Student: A tryptophan sits in a loop at this site on the regulatory protein RecX from Tepidimonas, in a region rich in arginines. What does a binder need to fit such a surface? I have a 67-residue minibinder to start from.

The target is: MRRLTRSEAAHDPHAPAEPGRTGRDGPSLRARALRLLARRDHTRTELAQRLAPYADDEAALQAVLDECAAKGWLDEQRAVEAHLHRRGQRLGAARLSAELRARGIDGEALAQARAWAEATEAQRAQAVWARRFGQPPHDVTERARQQRFLLARGFAPEVVRRVVPQVVDGGDGAPGDDG

The starting binder is: MTVFDKTIVGLIKIRHAINALLIEAIAEGGDDSPNAQYMRKVRKEFKKFAKKVIKIGAKYAKKARAQ

Predicted starting complex, target first:
Amino acid sequence: MRRLTRSEAAHDPHAPAEPGRTGRDGPSLRARALRLLARRDHTRTELAQRLAPYADDEAALQAVLDECAAKGWLDEQRAVEAHLHRRGQRLGAARLSAELRARGIDGEALAQARAWAEATEAQRAQAVWARRFGQPPHDVTERARQQRFLLARGFAPEVVRRVVPQVVDGGDGAPGDDG
Amino acid sequence: MTVFDKTIVGLIKIRHAINALLIEAIAEGGDDSPNAQYMRKVRKEFKKFAKKVIKIGAKYAKKARAQ
Repeated sequence: MRRLTRSEAAHDPHAPAEPGRTGRDGPSLRARALRLLARRDHTRTELAQRLAPYADDEAALQAVLDECAAKGWLDEQRAVEAHLHRRGQRLGAARLSAELRARGIDGEALAQARAWAEATEAQRAQAVWARRFGQPPHDVTERARQQRFLLARGFAPEVVRRVVPQVVDGGDGAPGDDG
Repeated sequence: MTVFDKTIVGLIKIRHAINALLIEAIAEGGDDSPNAQYMRKVRKEFKKFAKKVIKIGAKYAKKARAQ
């Protein structure tokens, strides 16, 4: 048994050198991950997708993602919470759910986020309406405009109808349309 | 990890602290509260600072690799 030869081969440069050989004279995969995470939280799926063009193999990619997760730099729950706080004050539940799903959130995490978004949707829509308009519509044209504003933000039509007040006196002539 | 990588990790930690303070301000006074508005301005300025620090680190990390 030639242990001296195997001991020298055990210093195999494959493991330490290959992650730095991304095929470009650019940052390592870890350095790229850190720069992305410095700008905002990411889901694991989102970070993987953004790093994939620079990864030489799947094992190197997963190792970096695992390290980021173990260090707390990558945290799925924090990414979901950050998204909901950034987007959720002004958006309806369906749109929030779609945005999270596009970022790779599924299963229990998506179900919890969806439940929260649906349970709070009327309150959030009311807050948006109050901040943007703050007064009941004077006619049916204005009521439709206020409703379209909330609909454009992804609030459910049922919620929008409850949140936008009825036309005040002197603005009658509701079309009864499109509802 | 290089000193450049460690600097970026520091930015991550500060960003998390700023976001936690913003969330707390919203919980206490609402999304449009003065404290929430203040923390959004702080977050905006930190994003500008972080972009500059990331650019500096990338430049010097590139120089170090060329050595």

Tutor: Every structure and binding effect we discuss is inferred by computation, not observed. That tryptophan is the target's W73, which forms a nonpolar patch with L34, L37 and A38. The binder's first helix lies across this patch and the loop carrying the target's R40 and D41, while its second helix passes the target's R35 and R39. Each mutant is made from the incumbent, the best design so far, and compared with it.

Student: The binder's I12, on the first helix, rests against the target's L37, A38 and W73. Is predicted binding lost with I12T?

Tutor: Yes, predicted binding declines, and the starting design remains the incumbent. The mutant has no reliable bound arrangement, so its contacts are unknown. Threonine is branched like isoleucine, but it is smaller and carries a hydroxyl, which probably suits this oily patch poorly.

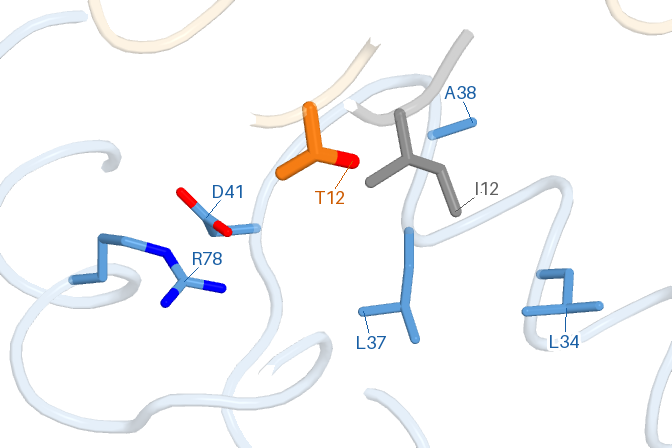
I12T is shown with the old side chain in gray, the new one in orange, and target residues L34, L37, A38, D41 and R78 in blue. The close-ups each come from a single predicted structure, whose polar contacts are dashed; the text follows the consensus of the predictions, so the two can differ.

Student: On the same helix, R15 hydrogen-bonds to the backbone of the target's L37, A38 and R40, lies against R39 and R40, and forms a salt bridge with D41. Could R15Y give the binder a tighter modelled hold?

Tutor: No, a far looser hold is predicted, with no dependable placement on the target. Arginine can donate hydrogen bonds in several directions while pairing with a carboxylate. Tyrosine, with a single hydroxyl and no positive charge, likely cannot reproduce that network.

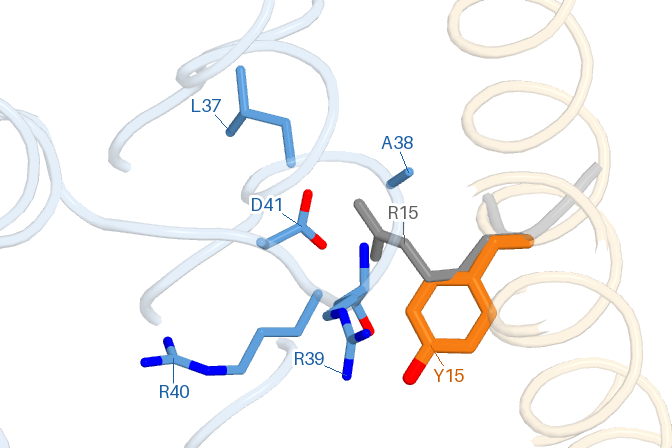
R15Y is shown with target residues L37, A38, R39, R40 and D41.

Student: R15E puts a different charge at that position, opposite the target's D41. Is this mutant expected to retain, exceed or fall short of the incumbent's binding?

Tutor: It falls far short in the prediction, and how it would sit is unclear. An acid may seem a natural match for an arginine-rich target, but the local partners are backbone oxygens and an aspartate. Glutamate presumably gives up the hydrogen bonds and repels D41.

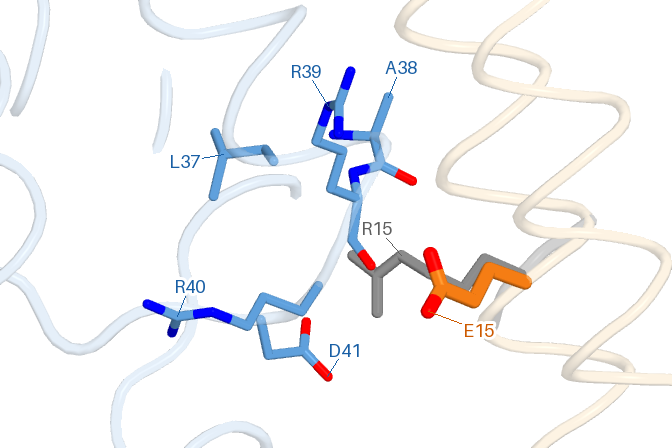
R15E is shown beside the target's stretch from L37 to D41.

Student: Back to the binder's I12, on the nonpolar patch. Is computed binding enhanced by I12Y?

Tutor: No, computed binding is greatly diminished, and no trustworthy complex emerges. Tyrosine offers plenty of nonpolar surface, but its long, rigid ring may not fit the space that isoleucine occupies.

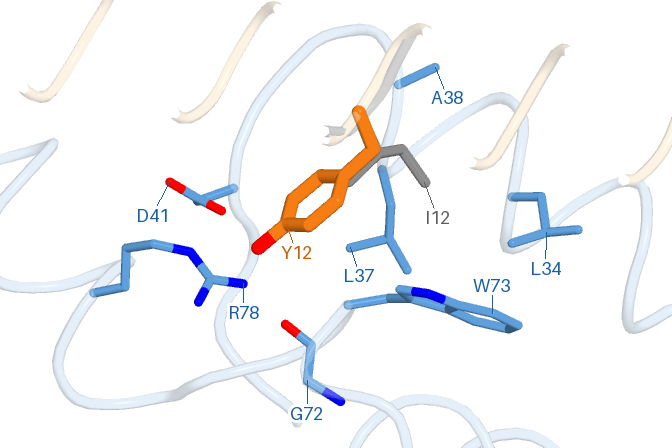
I12Y is shown among target residues including L34, L37, A38 and W73.

Student: Arginine would bring a flexible chain to the same patch. Is predicted binding lost with I12R?

Tutor: Yes, it is predicted to decline, though less than with tyrosine. The contacts cannot be assigned. Flexibility might soften the problem of size, but a charge against nonpolar side chains is probably still costly.

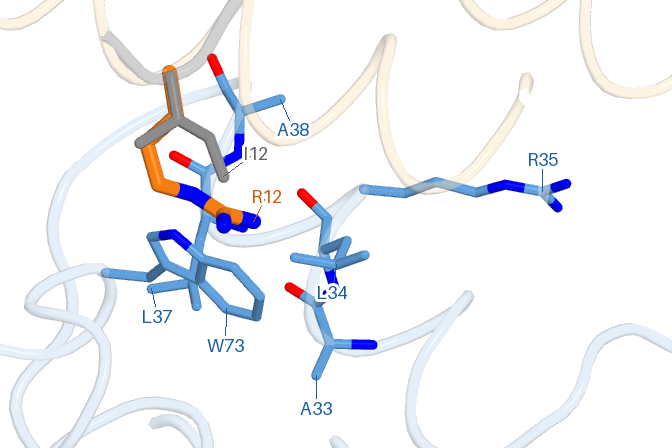
I12R is shown with target residues including L34, R35, L37, A38 and W73.

Student: A helical turn away, the binder's V9 touches the target's L34 and W73. Could V9Y tighten the modelled hold?

Tutor: No, the modelled hold is looser, and the binder's placement is uncertain. One might picture the new ring stacking on tryptophan, but that takes room and a suitable angle. Compact valine probably lets the helix lie closer.

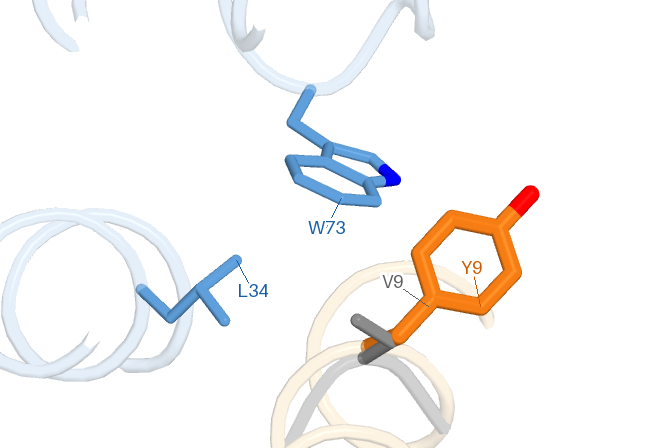
V9Y is shown with the target's L34 and W73.

Student: I12N sets an amide where the binder meets the target's L37, A38 and W73. Does its predicted binding match, exceed or fall short of the incumbent's?

Tutor: It is predicted to fall far short, with no settled binding geometry. Asparagine is close to isoleucine in size, so bulk is an unlikely cause. Burying its amide would probably sacrifice hydrogen bonds to water with little in return.

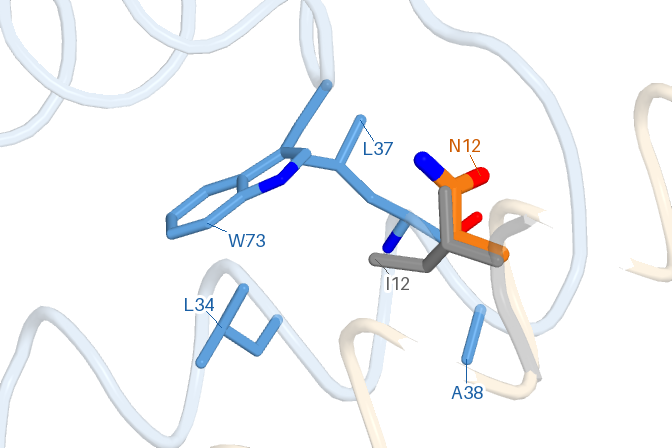
I12N is shown with target residues L34, L37, A38 and W73.

Student: The binder's D31 lies in the loop between its helices and makes no lasting contact with the target. Is computed binding enhanced by D31E?

Tutor: Yes, computed binding is enhanced, and D31E is carried forward in a new incumbent. Glutamate keeps the charge and adds a methylene, yet it has no steady partner on the target either. The contacts do not explain this gain.

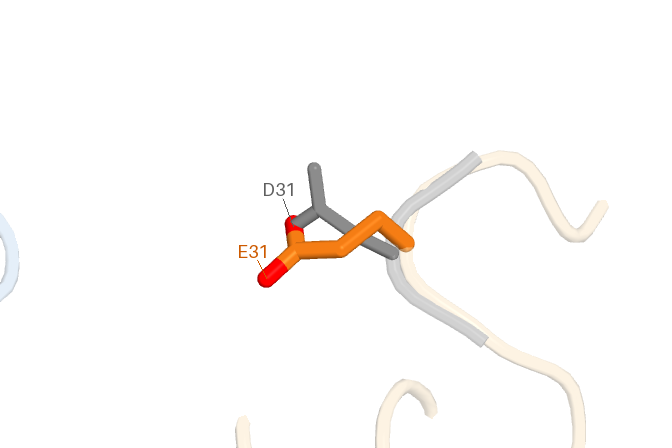
D31E is shown with no target residue near enough to be drawn.

Student: On the binder's second helix, A58 only grazes the target's R35. Is predicted binding lost with A58L?

Tutor: Yes, predicted binding declines sharply, leaving no convincing complex to inspect. A light contact need not mean spare room. Leucine might crowd R35 or disturb the packing between the binder's own helices.

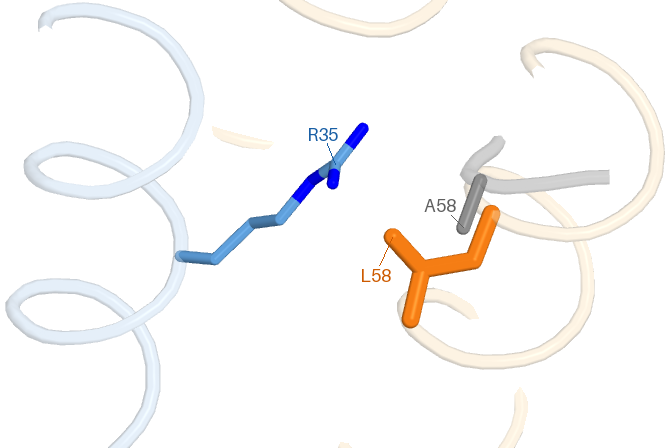
A58L is shown with the target's R35.

Student: The binder's A61, one turn along, also just brushes the target's R35. Could A61R give a tighter hold in the model?

Tutor: No, a much looser hold is expected, and the bound position is unresolved. The replacement puts a long, positive side chain near a target arginine, so repulsion, crowding or both could be responsible.

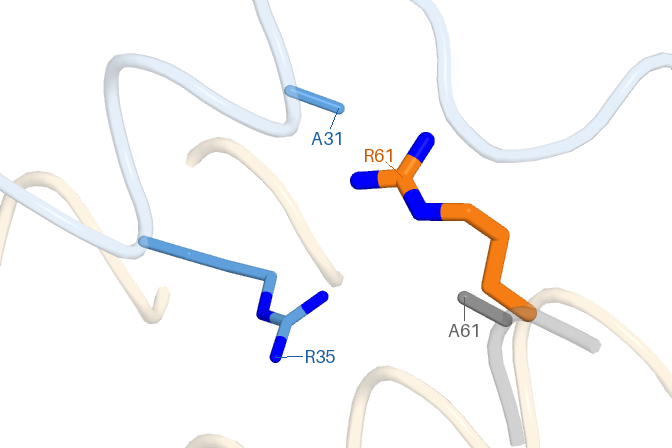
A61R is shown with the target's A31 and R35.

Student: Near the end of that helix, R65 lightly touches the target's loop residues D25, G26 and P27. Is R65W predicted to retain, exceed or fall short of the incumbent's binding?

Tutor: It retains about the same predicted binding, so the incumbent keeps R65. The tryptophan lies against the target's G26 and P27. Elsewhere, the binder's M1 gains contact with the target's W73 as I12 loses it, the binder's R15 packs against the target's A38, and its E31 hydrogen-bonds to the target's Q89. This position seems tolerant, and new contacts need not add up to a net benefit.

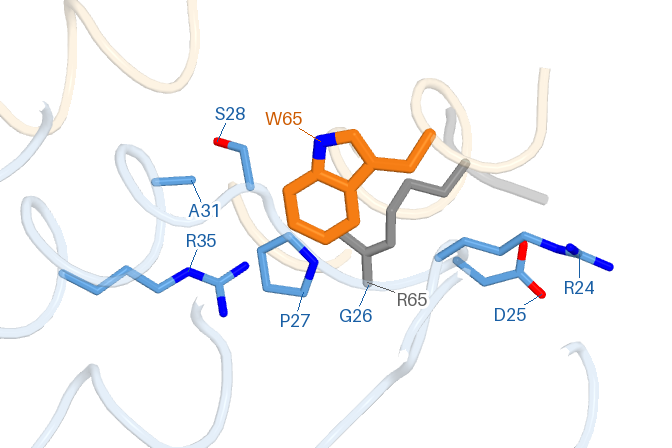
R65W is shown with target residues including D25, G26, P27 and R35.

Student: Return to the binder's V9, against the target's L34 and W73. Is modelled binding enhanced by V9F, a ring without the hydroxyl?

Tutor: No, modelled binding is greatly diminished, with no reliable fit to the target. Since both aromatic replacements fare poorly, tyrosine's hydroxyl cannot be the whole story. The bulk of the ring is the likelier shared problem.

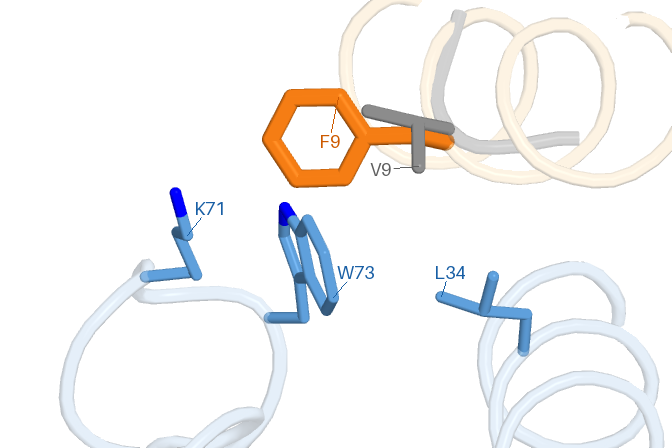
V9F is shown with target residues L34, K71 and W73.

Student: The binder's I23, on the first helix, touches the target's H85 in the starting design but has no persistent contact in the incumbent. Is predicted binding lost with I23Y?

Tutor: No, a large gain is predicted, and I23Y joins D31E in the incumbent. The tyrosine settles against the target's E81 and H85. Meanwhile, the target's W73 gains contact with the binder's M1 and loses it with I12. The longer side chain probably spans a gap that isoleucine cannot reliably close, so a ring finds room here that it seems to lack at positions 9 and 12.

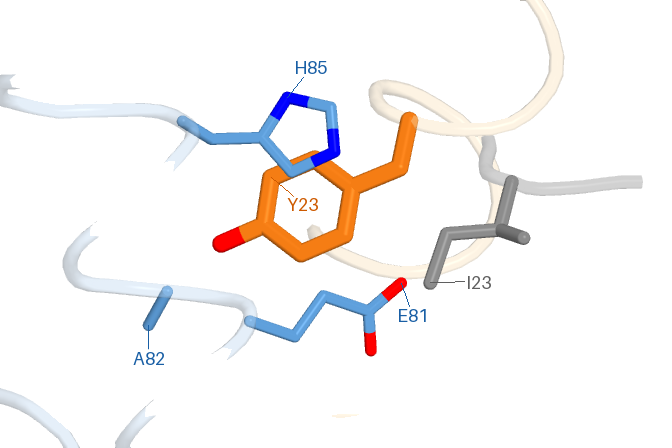
I23Y is shown with target residues E81, A82 and H85.

Student: A turn earlier, the binder's A20 has no steady partner on the target. Could A20D tighten the computed hold?

Tutor: Yes, the computed hold is tighter, and A20D is carried forward too. The aspartate forms a salt bridge with the target's R78, though it also comes near the like-charged E81. The binder's I12, I26 and R65 pick up contacts with the target's W73, H85 and P27, respectively. The binder's H16 loses its hydrogen bond to the target's R78, and its D32 loses a salt bridge to the target's R131. The new charge pair and packing plausibly outweigh those costs.

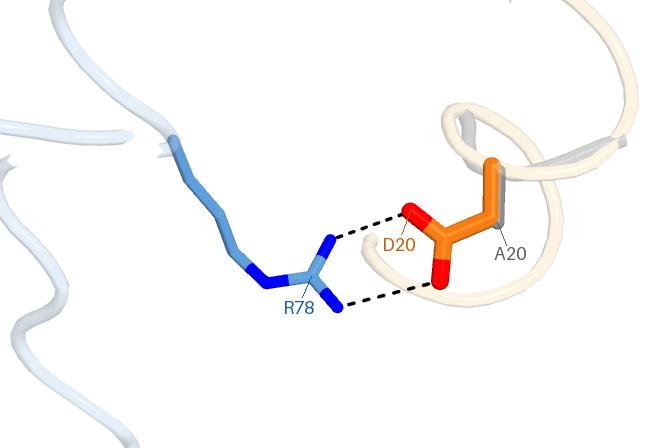
A20D is shown with the target's R78.

Student: The binder's I12 now touches the target's L34, L37, A38 and W73. Is I12V expected to retain, exceed or fall short of the incumbent's binding?

Tutor: It is expected to retain it, roughly, and the incumbent keeps isoleucine. Valine no longer reaches L34 but still meets L37, A38 and W73. It has nearly the shape of threonine, which suggests that polarity, more than smaller size, is the trouble with I12T, although the two mutants come from different incumbents.

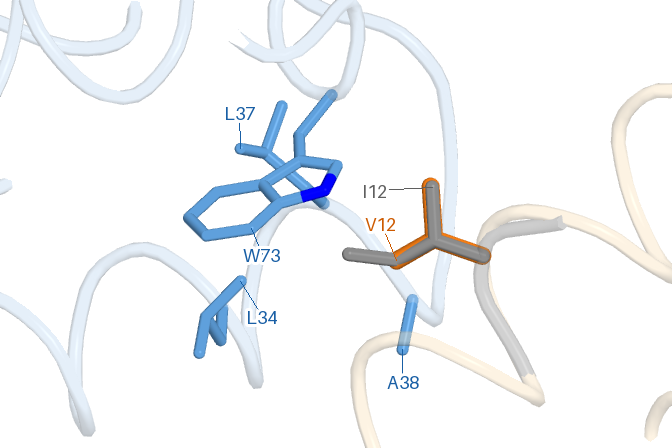
I12V is shown with target residues L34, L37, A38 and W73.

Student: Which design comes out best overall?

Tutor: It is D31E+I23Y+A20D, which is predicted to bind far better than the start and has a confidently modelled interface.

Its sequence is: MTVFDKTIVGLIKIRHAINDLLYEAIAEGGEDSPNAQYMRKVRKEFKKFAKKVIKIGAKYAKKARAQ

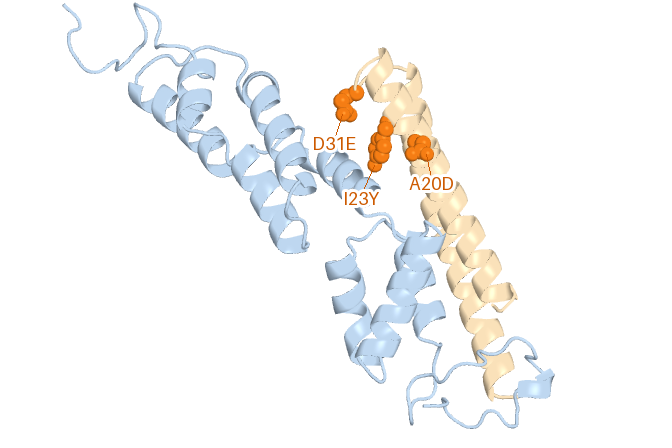
The final complex is shown with the target in pale blue, the binder in pale orange, and the side chains from D31E+I23Y+A20D as orange spheres.

Student: So what does this target want from a binder?

Tutor: The predictions favor an interface carried mainly by the binder's first helix. Against the target's L34, L37, A38 and W73, they favor compact, branched, nonpolar side chains: valine at binder position 9, and isoleucine or valine at 12. At 15 they favor arginine, which engages both the target's backbone and D41. Farther along, they favor aspartate at 20 to pair with the target's R78, and tyrosine at 23 to reach its E81 and H85. Glutamate is preferred to aspartate at binder position 31 for no evident reason, while 65 accepts arginine or tryptophan.

They argue against aromatic rings at binder positions 9 and 12, polar or charged groups at 12, and trading R15 for a ring or an acid. On the second helix, near the target's R35, they favor keeping the small alanines at 58 and 61 and avoiding added bulk or positive charge.